The target was a bacterial antibiotic biosynthesis monooxygenase.

Target sequence: MDFQDFLRHQFAHVVIGEFKPGKFETAKKLYEEAVLTYKEGFKGAYLLQEPGTDKGISVIFWENVEDMTANHSEAYQHILQQMMPLFAQPPQTTVYELVCEIQPASTED

Starting nanobody sequence: EVQLVESGGGLVQAGGSLRLFCAASGFTIGDYAVAWLRQAPGKRREWVAYILTDGSPYYADSVRDRFTISRDNAKNTVSLQMNSLKPEDTAIYFCAAALDPFDVSSEQRFLYDHWGQGTQVTVSS

Structure prediction before any mutation:
Amino acid sequence: MDFQDFLRHQFAHVVIGEFKPGKFETAKKLYEEAVLTYKEGFKGAYLLQEPGTDKGISVIFWENVEDMTANHSEAYQHILQQMMPLFAQPPQTTVYELVCEIQPASTED
Amino acid sequence: EVQLVESGGGLVQAGGSLRLFCAASGFTIGDYAVAWLRQAPGKRREWVAYILTDGSPYYADSVRDRFTISRDNAKNTVSLQMNSLKPEDTAIYFCAAALDPFDVSSEQRFLYDHWGQGTQVTVSS
Repeated sequence: MDFQDFLRHQFAHVVIGEFKPGKFETAKKLYEEAVLTYKEGFKGAYLLQEPGTDKGISVIFWENVEDMTANHSEAYQHILQQMMPLFAQPPQTTVYELVCEIQPASTED
Repeated sequence: EVQLVESGGGLVQAGGSLRLFCAASGFTIGDYAVAWLRQAPGKRREWVAYILTDGSPYYADSVRDRFTISRDNAKNTVSLQMNSLKPEDTAIYFCAAALDPFDVSSEQRFLYDHWGQGTQVTVSS
């Protein structure tokens, strides 16, 4: 197996933010709705919450950076506009390249 | 032709004011969230303020209460009123537009659909 066959580039769209008190559940529902609109190039989404707080981190994986903007539907944009007022302060967005991915072994041991 | 063009930069004394303008041609700026970013010599680019399609403005802590972002969709423009300017505000100011409202809090150019050439603001002591 050629080593090049395992090389793939994925990119993570990362949003770090804090919601207004008690708004995390509402934001989570909107997040789930937004992710359901994604089509080409979507590789997975993770929403993390710091336990006991309204602080969170969203990580959405994409095959290419172009796929991030190509998935802008009218429904997606409407959902995000409802989510923006739920933040206590402006969220911070940064895109990263996935440079190392390590998965657990698939065997029972 | 599709472009964003900044104007209104210049030299101003500390404590003074400037108003920057961002004019869109070839597309409707009202469909976009719009950010102002700045880059000082030898420094990383940082976002300064952004305004959503519904007109909601947001500001970085360093400029809160001194800068005001606004949009005029009829003129296809966004502006940044900068008051109480300080020498540390000296930078090239860029206007950038993105369809995704989360992307306007990023300093990464490729997340924006349109990006201006920049206008220099210099604040002397």

Nothing was measured in the lab, so every structure and every effect described here is a computed prediction.

## Design 1: D103->L

The D103->L variant, mutated in CDR3, was predicted to be a worse binder than the starting nanobody, which served as the baseline. D103 had formed a hydrogen bond with target H13. Leucine, similar in size but unable to make that bond, only grazed target H13, H72 and T93, and binder L99 lost its contact with target H72. The site beside H13 seemed to suit a polar partner.

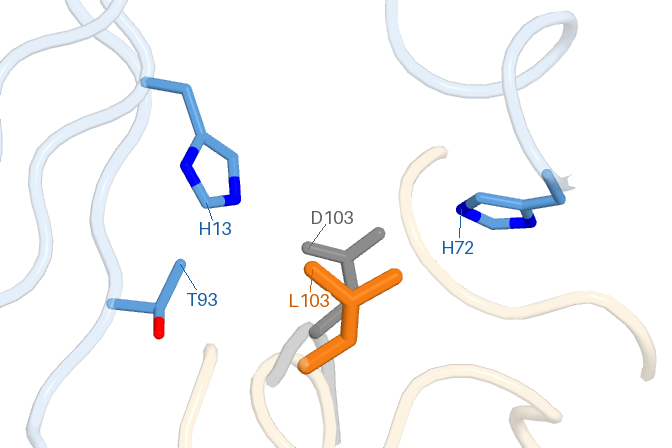
D103->L near target H13, H72 and T93, with the old side chain in gray, the new one in orange and target residues in blue. Dashes in these pictures mark polar contacts in a single prediction; only those that persist from model to model count as bonds in the text.

## Design 2: Y58->K and D103->E

This design paired Y58->K in CDR2 with D103->E in CDR3. Relative to the baseline, predicted affinity was lowered. E103 kept the hydrogen bond to target H13 and also lay against target T93, but K58 found no steady contact where the tyrosine ring had rested on target P90. Binder W47 also left P90, and binder Y50 and L52 left target M84.

New contacts from binder D113 to target T69 and H72 did not make up the difference. Loss of nonpolar packing was a plausible cause, though neither mutation was tested alone.

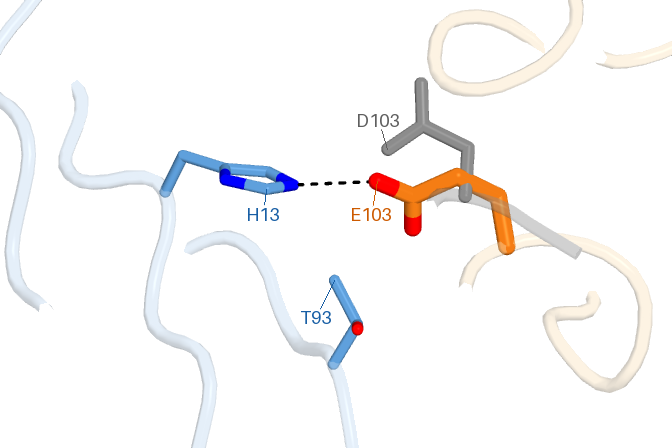
D103->E with target H13 and T93.

## Design 3: S106->T and L111->F

Under S106->T and L111->F, both in CDR3, predicted affinity fell sharply. In the baseline, S106 sat against target T93 and hydrogen-bonded to its backbone, while L111 touched target V95. The variant could not be placed reliably on the target, so there were no new contacts to interpret. Both mutations added bulk and may have crowded this target strand, but their effects could not be separated.

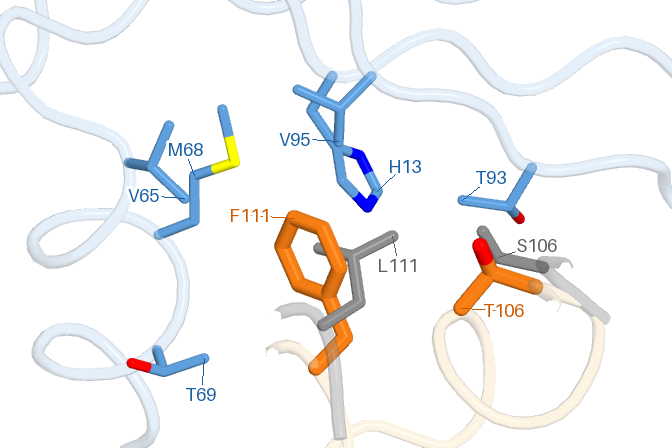
S106->T and L111->F with target H13, V65, M68, T69, T93 and V95.

## Design 4: D100->N

The D100->N variant was predicted to bind about as strongly as the baseline. At this CDR3 position, asparagine preserved the hydrogen bond and packing with target Y76 while exchanging target H72 for L80. Binder T53 and P101 gained packing against target Q81, and binder W47 lost target P90. The negative charge appeared dispensable, since a neutral amide could make the same bond. The baseline kept D100.

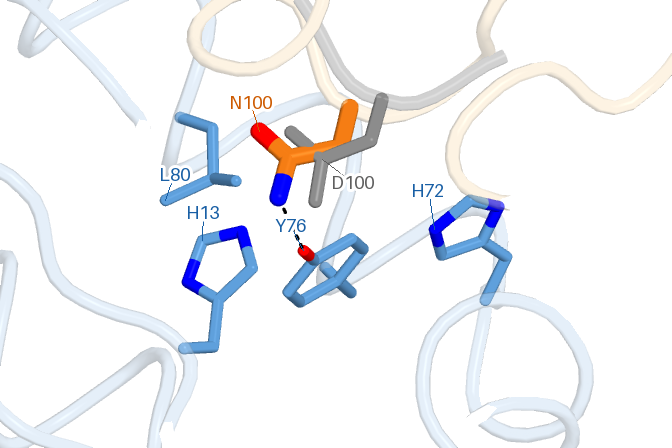
D100->N with target H13, H72, Y76 and L80.

## Design 5: D31->S

In the prediction, the D31->S variant looked like neither a better nor a worse binder than the baseline. This CDR1 residue had no steady contact with the target as either aspartate or serine, which probably explained why its size and charge mattered so little. The mutation was not carried forward.

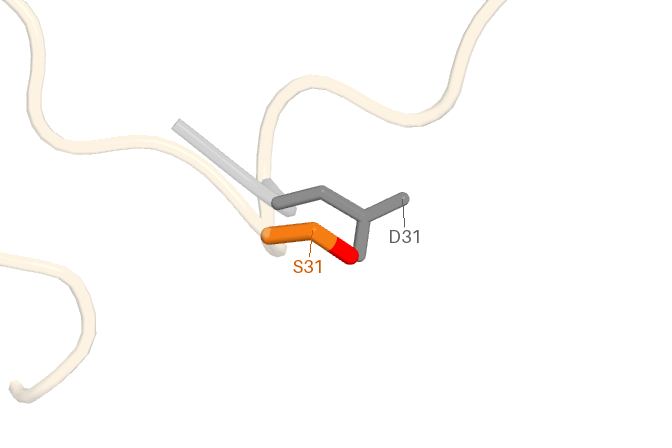
D31->S, with no target residue near enough to be drawn.

## Design 6: D100->N and F102->V

Here D100->N was combined with F102->V in CDR3. Computed affinity was neither raised nor lowered relative to the baseline. F102 had reached into a hydrophobic patch formed by target V15, L80, M83, M84, F87 and P91. Valine retained only M84 from that patch, along with the bond from its own backbone to target T93. N100 kept the aspartate's contacts with target H72 and Y76.

The contacts did not explain why so much lost packing was tolerated, but an aromatic ring seemed unnecessary. Neither mutation was kept.

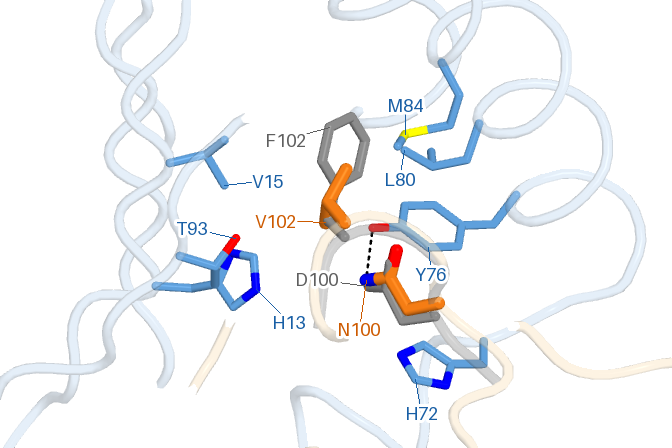
F102->V and D100->N with target H13, V15, H72, Y76, L80, M84 and T93.

## Design 7: F102->L

Under F102->L, predicted affinity for the target went up. Leucine nestled against target V15, L80, M84 and F87, and its backbone still bonded to target T93. It gave up target M83 and P91, and binder Y50 lost its contact with target M84.

The gain therefore did not come from touching more residues. Leucine may have fitted the patch more comfortably than the rigid ring while reaching further than valine. This design became the baseline.

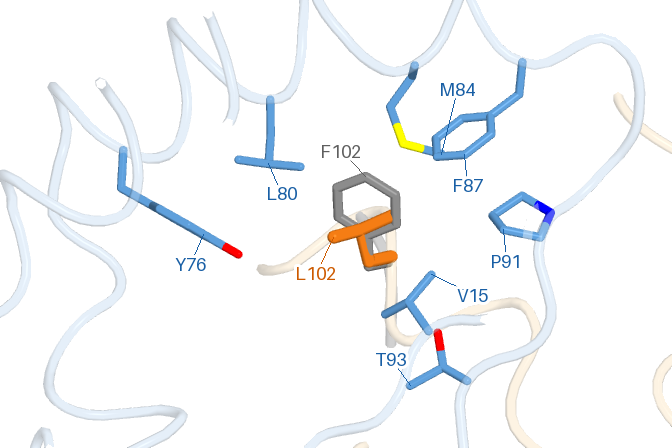
F102->L with target V15, Y76, L80, M84, F87, P91 and T93.

## Design 8: Y50->K

The Y50->K variant was predicted to be a far worse binder than the baseline. In CDR2, Y50 had rested against target P90, whereas lysine only brushed it. Aromatic rings pair well with proline, and a flexible, charged chain was probably a poor substitute on this nonpolar surface. Added contacts between binder D100 and target L80, and between binder S105 and target Q92, did not compensate.

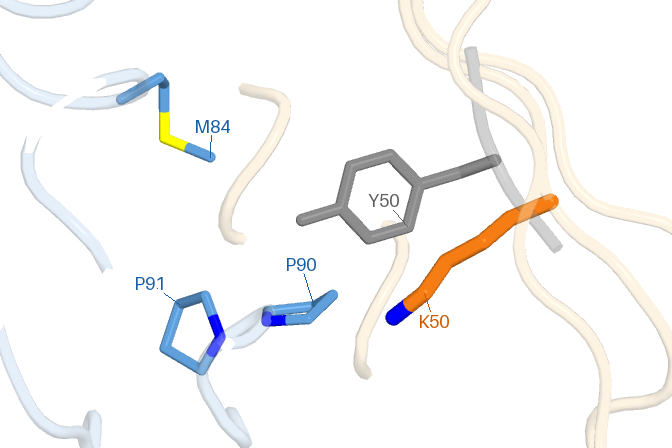
Y50->K with target M84, P90 and P91.

## Design 9: Q108->A

This design carried Q108->A in CDR3. Its modelled affinity was lower than the baseline's. Glutamine had lain along target T94 and V95 and hydrogen-bonded to the V95 backbone. Alanine, short and without a polar side chain, made no steady contact. Binder L111 picked up target M68, but this apparently could not replace the lost hold on the strand.

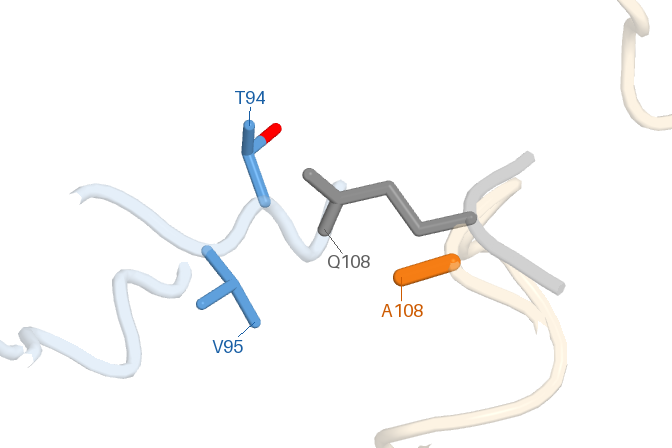
Q108->A with target T94 and V95.

## Design 10: E107->T and D113->Q

With E107->T and D113->Q in CDR3, predicted affinity rose. Local contacts offered little explanation: position 107 had no steady target contact before or after, and position 113 still only skimmed target T69. Elsewhere, the backbone of binder L99 gained a hydrogen bond to target Q77.

Removing the negative charges may have altered the loop's shape or electrostatics, but neither mutation could be credited individually. Both joined F102->L in the baseline.

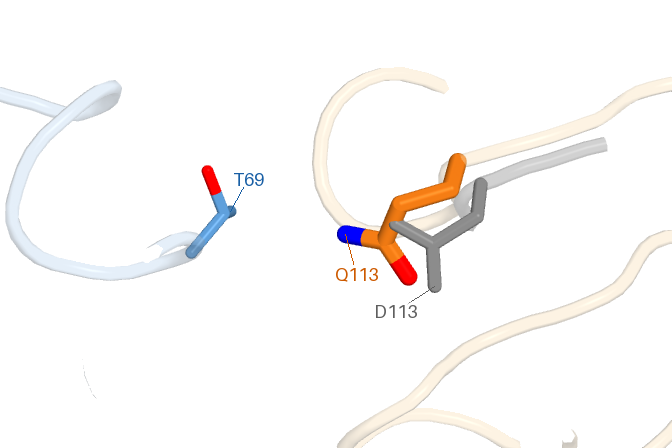
D113->Q with target T69.

## Design 11: L52->V and L102->S

The variant with L52->V in CDR2 and L102->S in CDR3 was predicted to bind much less strongly than the baseline. The shorter V52 no longer reached target M84. S102 kept its backbone bond to target T93 but lost the leucine's packing against target V15, L80, M84 and F87. Binder L99 also lost its bond to target Q77, while binder D100 gained contact with target L80.

Both mutations withdrew nonpolar surface from around M84. That was the likely cause, though the share of each was unknown.

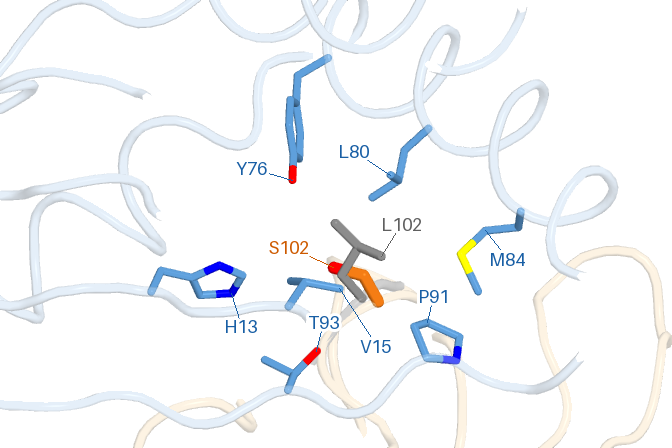
L102->S with target H13, V15, Y76, L80, M84, P91 and T93.

## Design 12: T53->A

As modelled, the T53->A variant looked no better or worse a binder than the baseline. The CDR2 threonine had hydrogen-bonded to target Q81, and alanine made no lasting contact. That bond seemed to contribute little, perhaps because water could satisfy the same groups about as well. T53 stayed in the baseline.

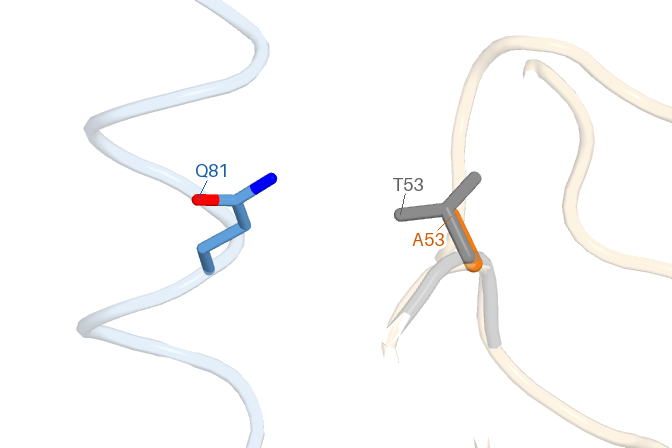
T53->A with target Q81.

## Design 13: Q108->Y

The mutation here was Q108->Y. Relative to the baseline, predicted affinity was reduced. Tyrosine still lay against target T94 and V95 but did not bond to the V95 backbone. Binder S106 also lost its bond to the backbone of target T93, while binder L111 gained target M68. Since both alanine and tyrosine fell short, glutamine's value probably lay in its hydrogen bond, which packing alone did not replace.

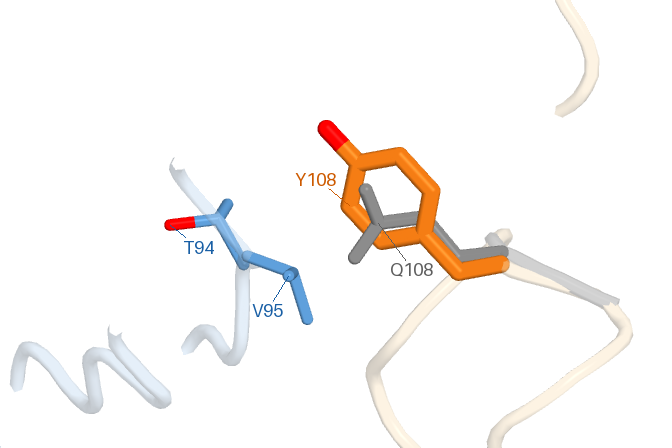
Q108->Y with target T94 and V95.

## Design 14: L99->I

Under L99->I in CDR3, computed affinity held steady. Like leucine, isoleucine touched target H72 and bonded through its backbone to target Q77. The side chains have the same size and similar hydrophobicity, and the position seemed indifferent to where they branched. L99 was retained.

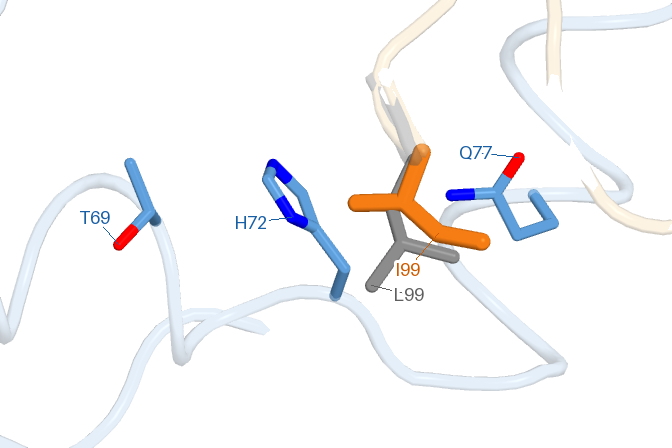
L99->I with target T69, H72 and Q77.

## Design 15: Y50->L and S105->T

The variant with Y50->L in CDR2 and S105->T in CDR3 was predicted to bind about as tightly as the baseline. L50 made only glancing contact with target P90, where tyrosine had packed. T105 preserved serine's hydrogen bonds to the backbone of target P91 and T93 and added packing against P91. A loss and a gain might have cancelled, although this design alone could not show that. The baseline was unchanged.

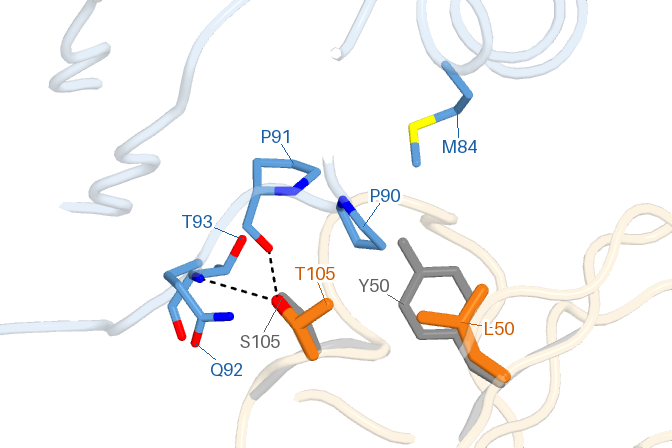
S105->T and Y50->L with target M84, P90, P91, Q92 and T93.

## Design 16: S105->T

The variant with S105->T alone was predicted to be a better binder than the baseline. Threonine kept the hydrogen bonds to the backbone of target P91 and T93 and settled against target P91 and Q92. Its extra methyl group likely added packing without disturbing the hydroxyl's role.

S105->T was carried into the baseline. Design 15 differed from this one only by Y50->L, which implied that losing the tyrosine had offset the benefit there.

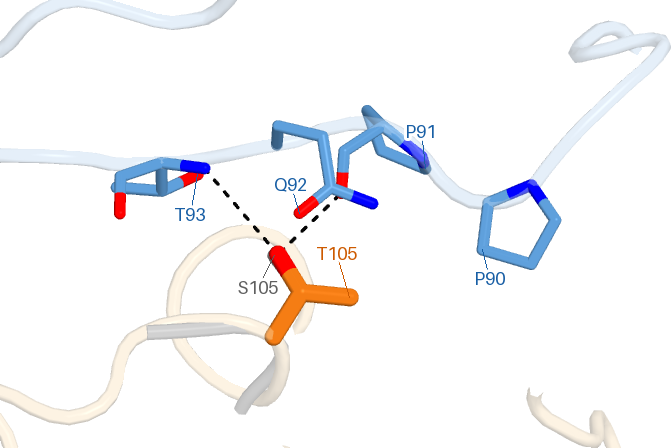
S105->T with target P90, P91, Q92 and T93.

## Design 17: Y50->R and D103->R

This design combined Y50->R with D103->R. Predicted affinity was far below that of the baseline. R50 scarcely reached target P90. R103 lost the aspartate's bond to target H13, instead bonding to the backbone of target M68 and leaning on target T69. Binder W47, L52 and L102 lost contact with target P90, M84 and V15, respectively.

The long, positively charged side chains appeared to unsettle the surrounding nonpolar packing. Neither was tested alone, and neither was kept.

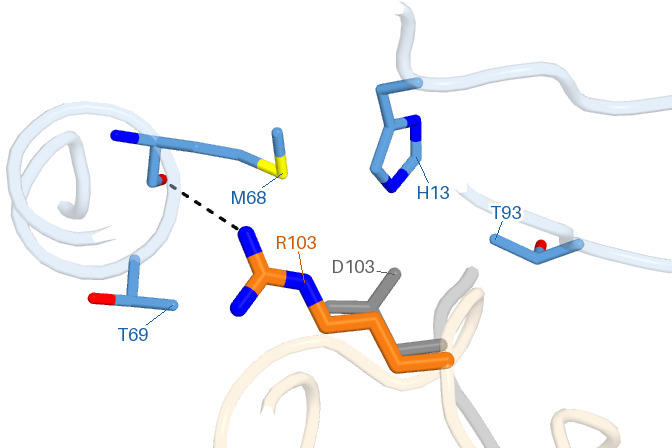
D103->R with target H13, M68, T69 and T93.

## The best design

Design 16 ranked highest, carrying F102->L, S105->T, E107->T and D113->Q. It was predicted to bind far better than the starting nanobody, and its interface was modelled with confidence.

Final sequence: EVQLVESGGGLVQAGGSLRLFCAASGFTIGDYAVAWLRQAPGKRREWVAYILTDGSPYYADSVRDRFTISRDNAKNTVSLQMNSLKPEDTAIYFCAAALDPLDVTSTQRFLYQHWGQGTQVTVSS

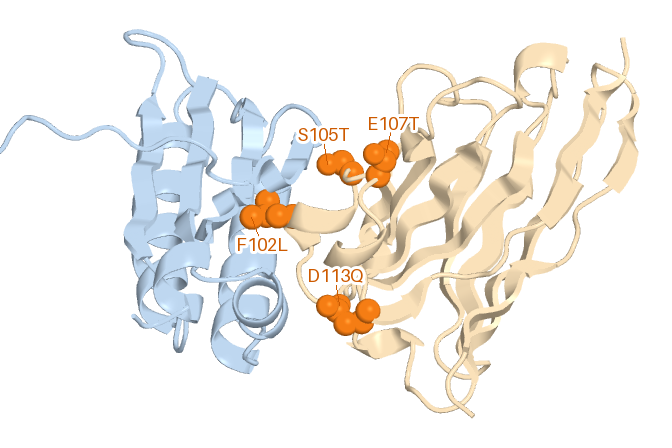
The whole final complex, with the target in pale blue, the binder in pale orange and side chains that differ from the start as orange spheres.

## What this target wants from a binder

The predictions favored nonpolar cover for target V15, L80, M84 and F87. Leucine served best at binder position 102, with binder P101 and L52 also meeting M84. Around target P90 they favored keeping the binder's aromatic W47, Y50 and Y58. The evidence was clearest for Y50, where both lysine and leucine did worse.

Along target P91 to V95, they favored side chains that hydrogen-bond to the backbone: threonine at binder position 105 and glutamine at 108, with S106 bonding between them and F110 and L111 covering V95. Aspartate remained the preferred residue at binder position 103, facing target H13, although only leucine was compared with it in isolation. Neutral T107 and Q113 were favored as a pair over the acidic originals. Binder positions 31, 53, 99 and 100 tolerated the mutations tried.

The predictions argued against positive charge beside target P90, against shrinking binder residues 52 and 102 together, and against enlarging 106 and 111 together. Among single mutations, they favored modest changes of shape that preserved a position's chemistry and hydrogen bonds.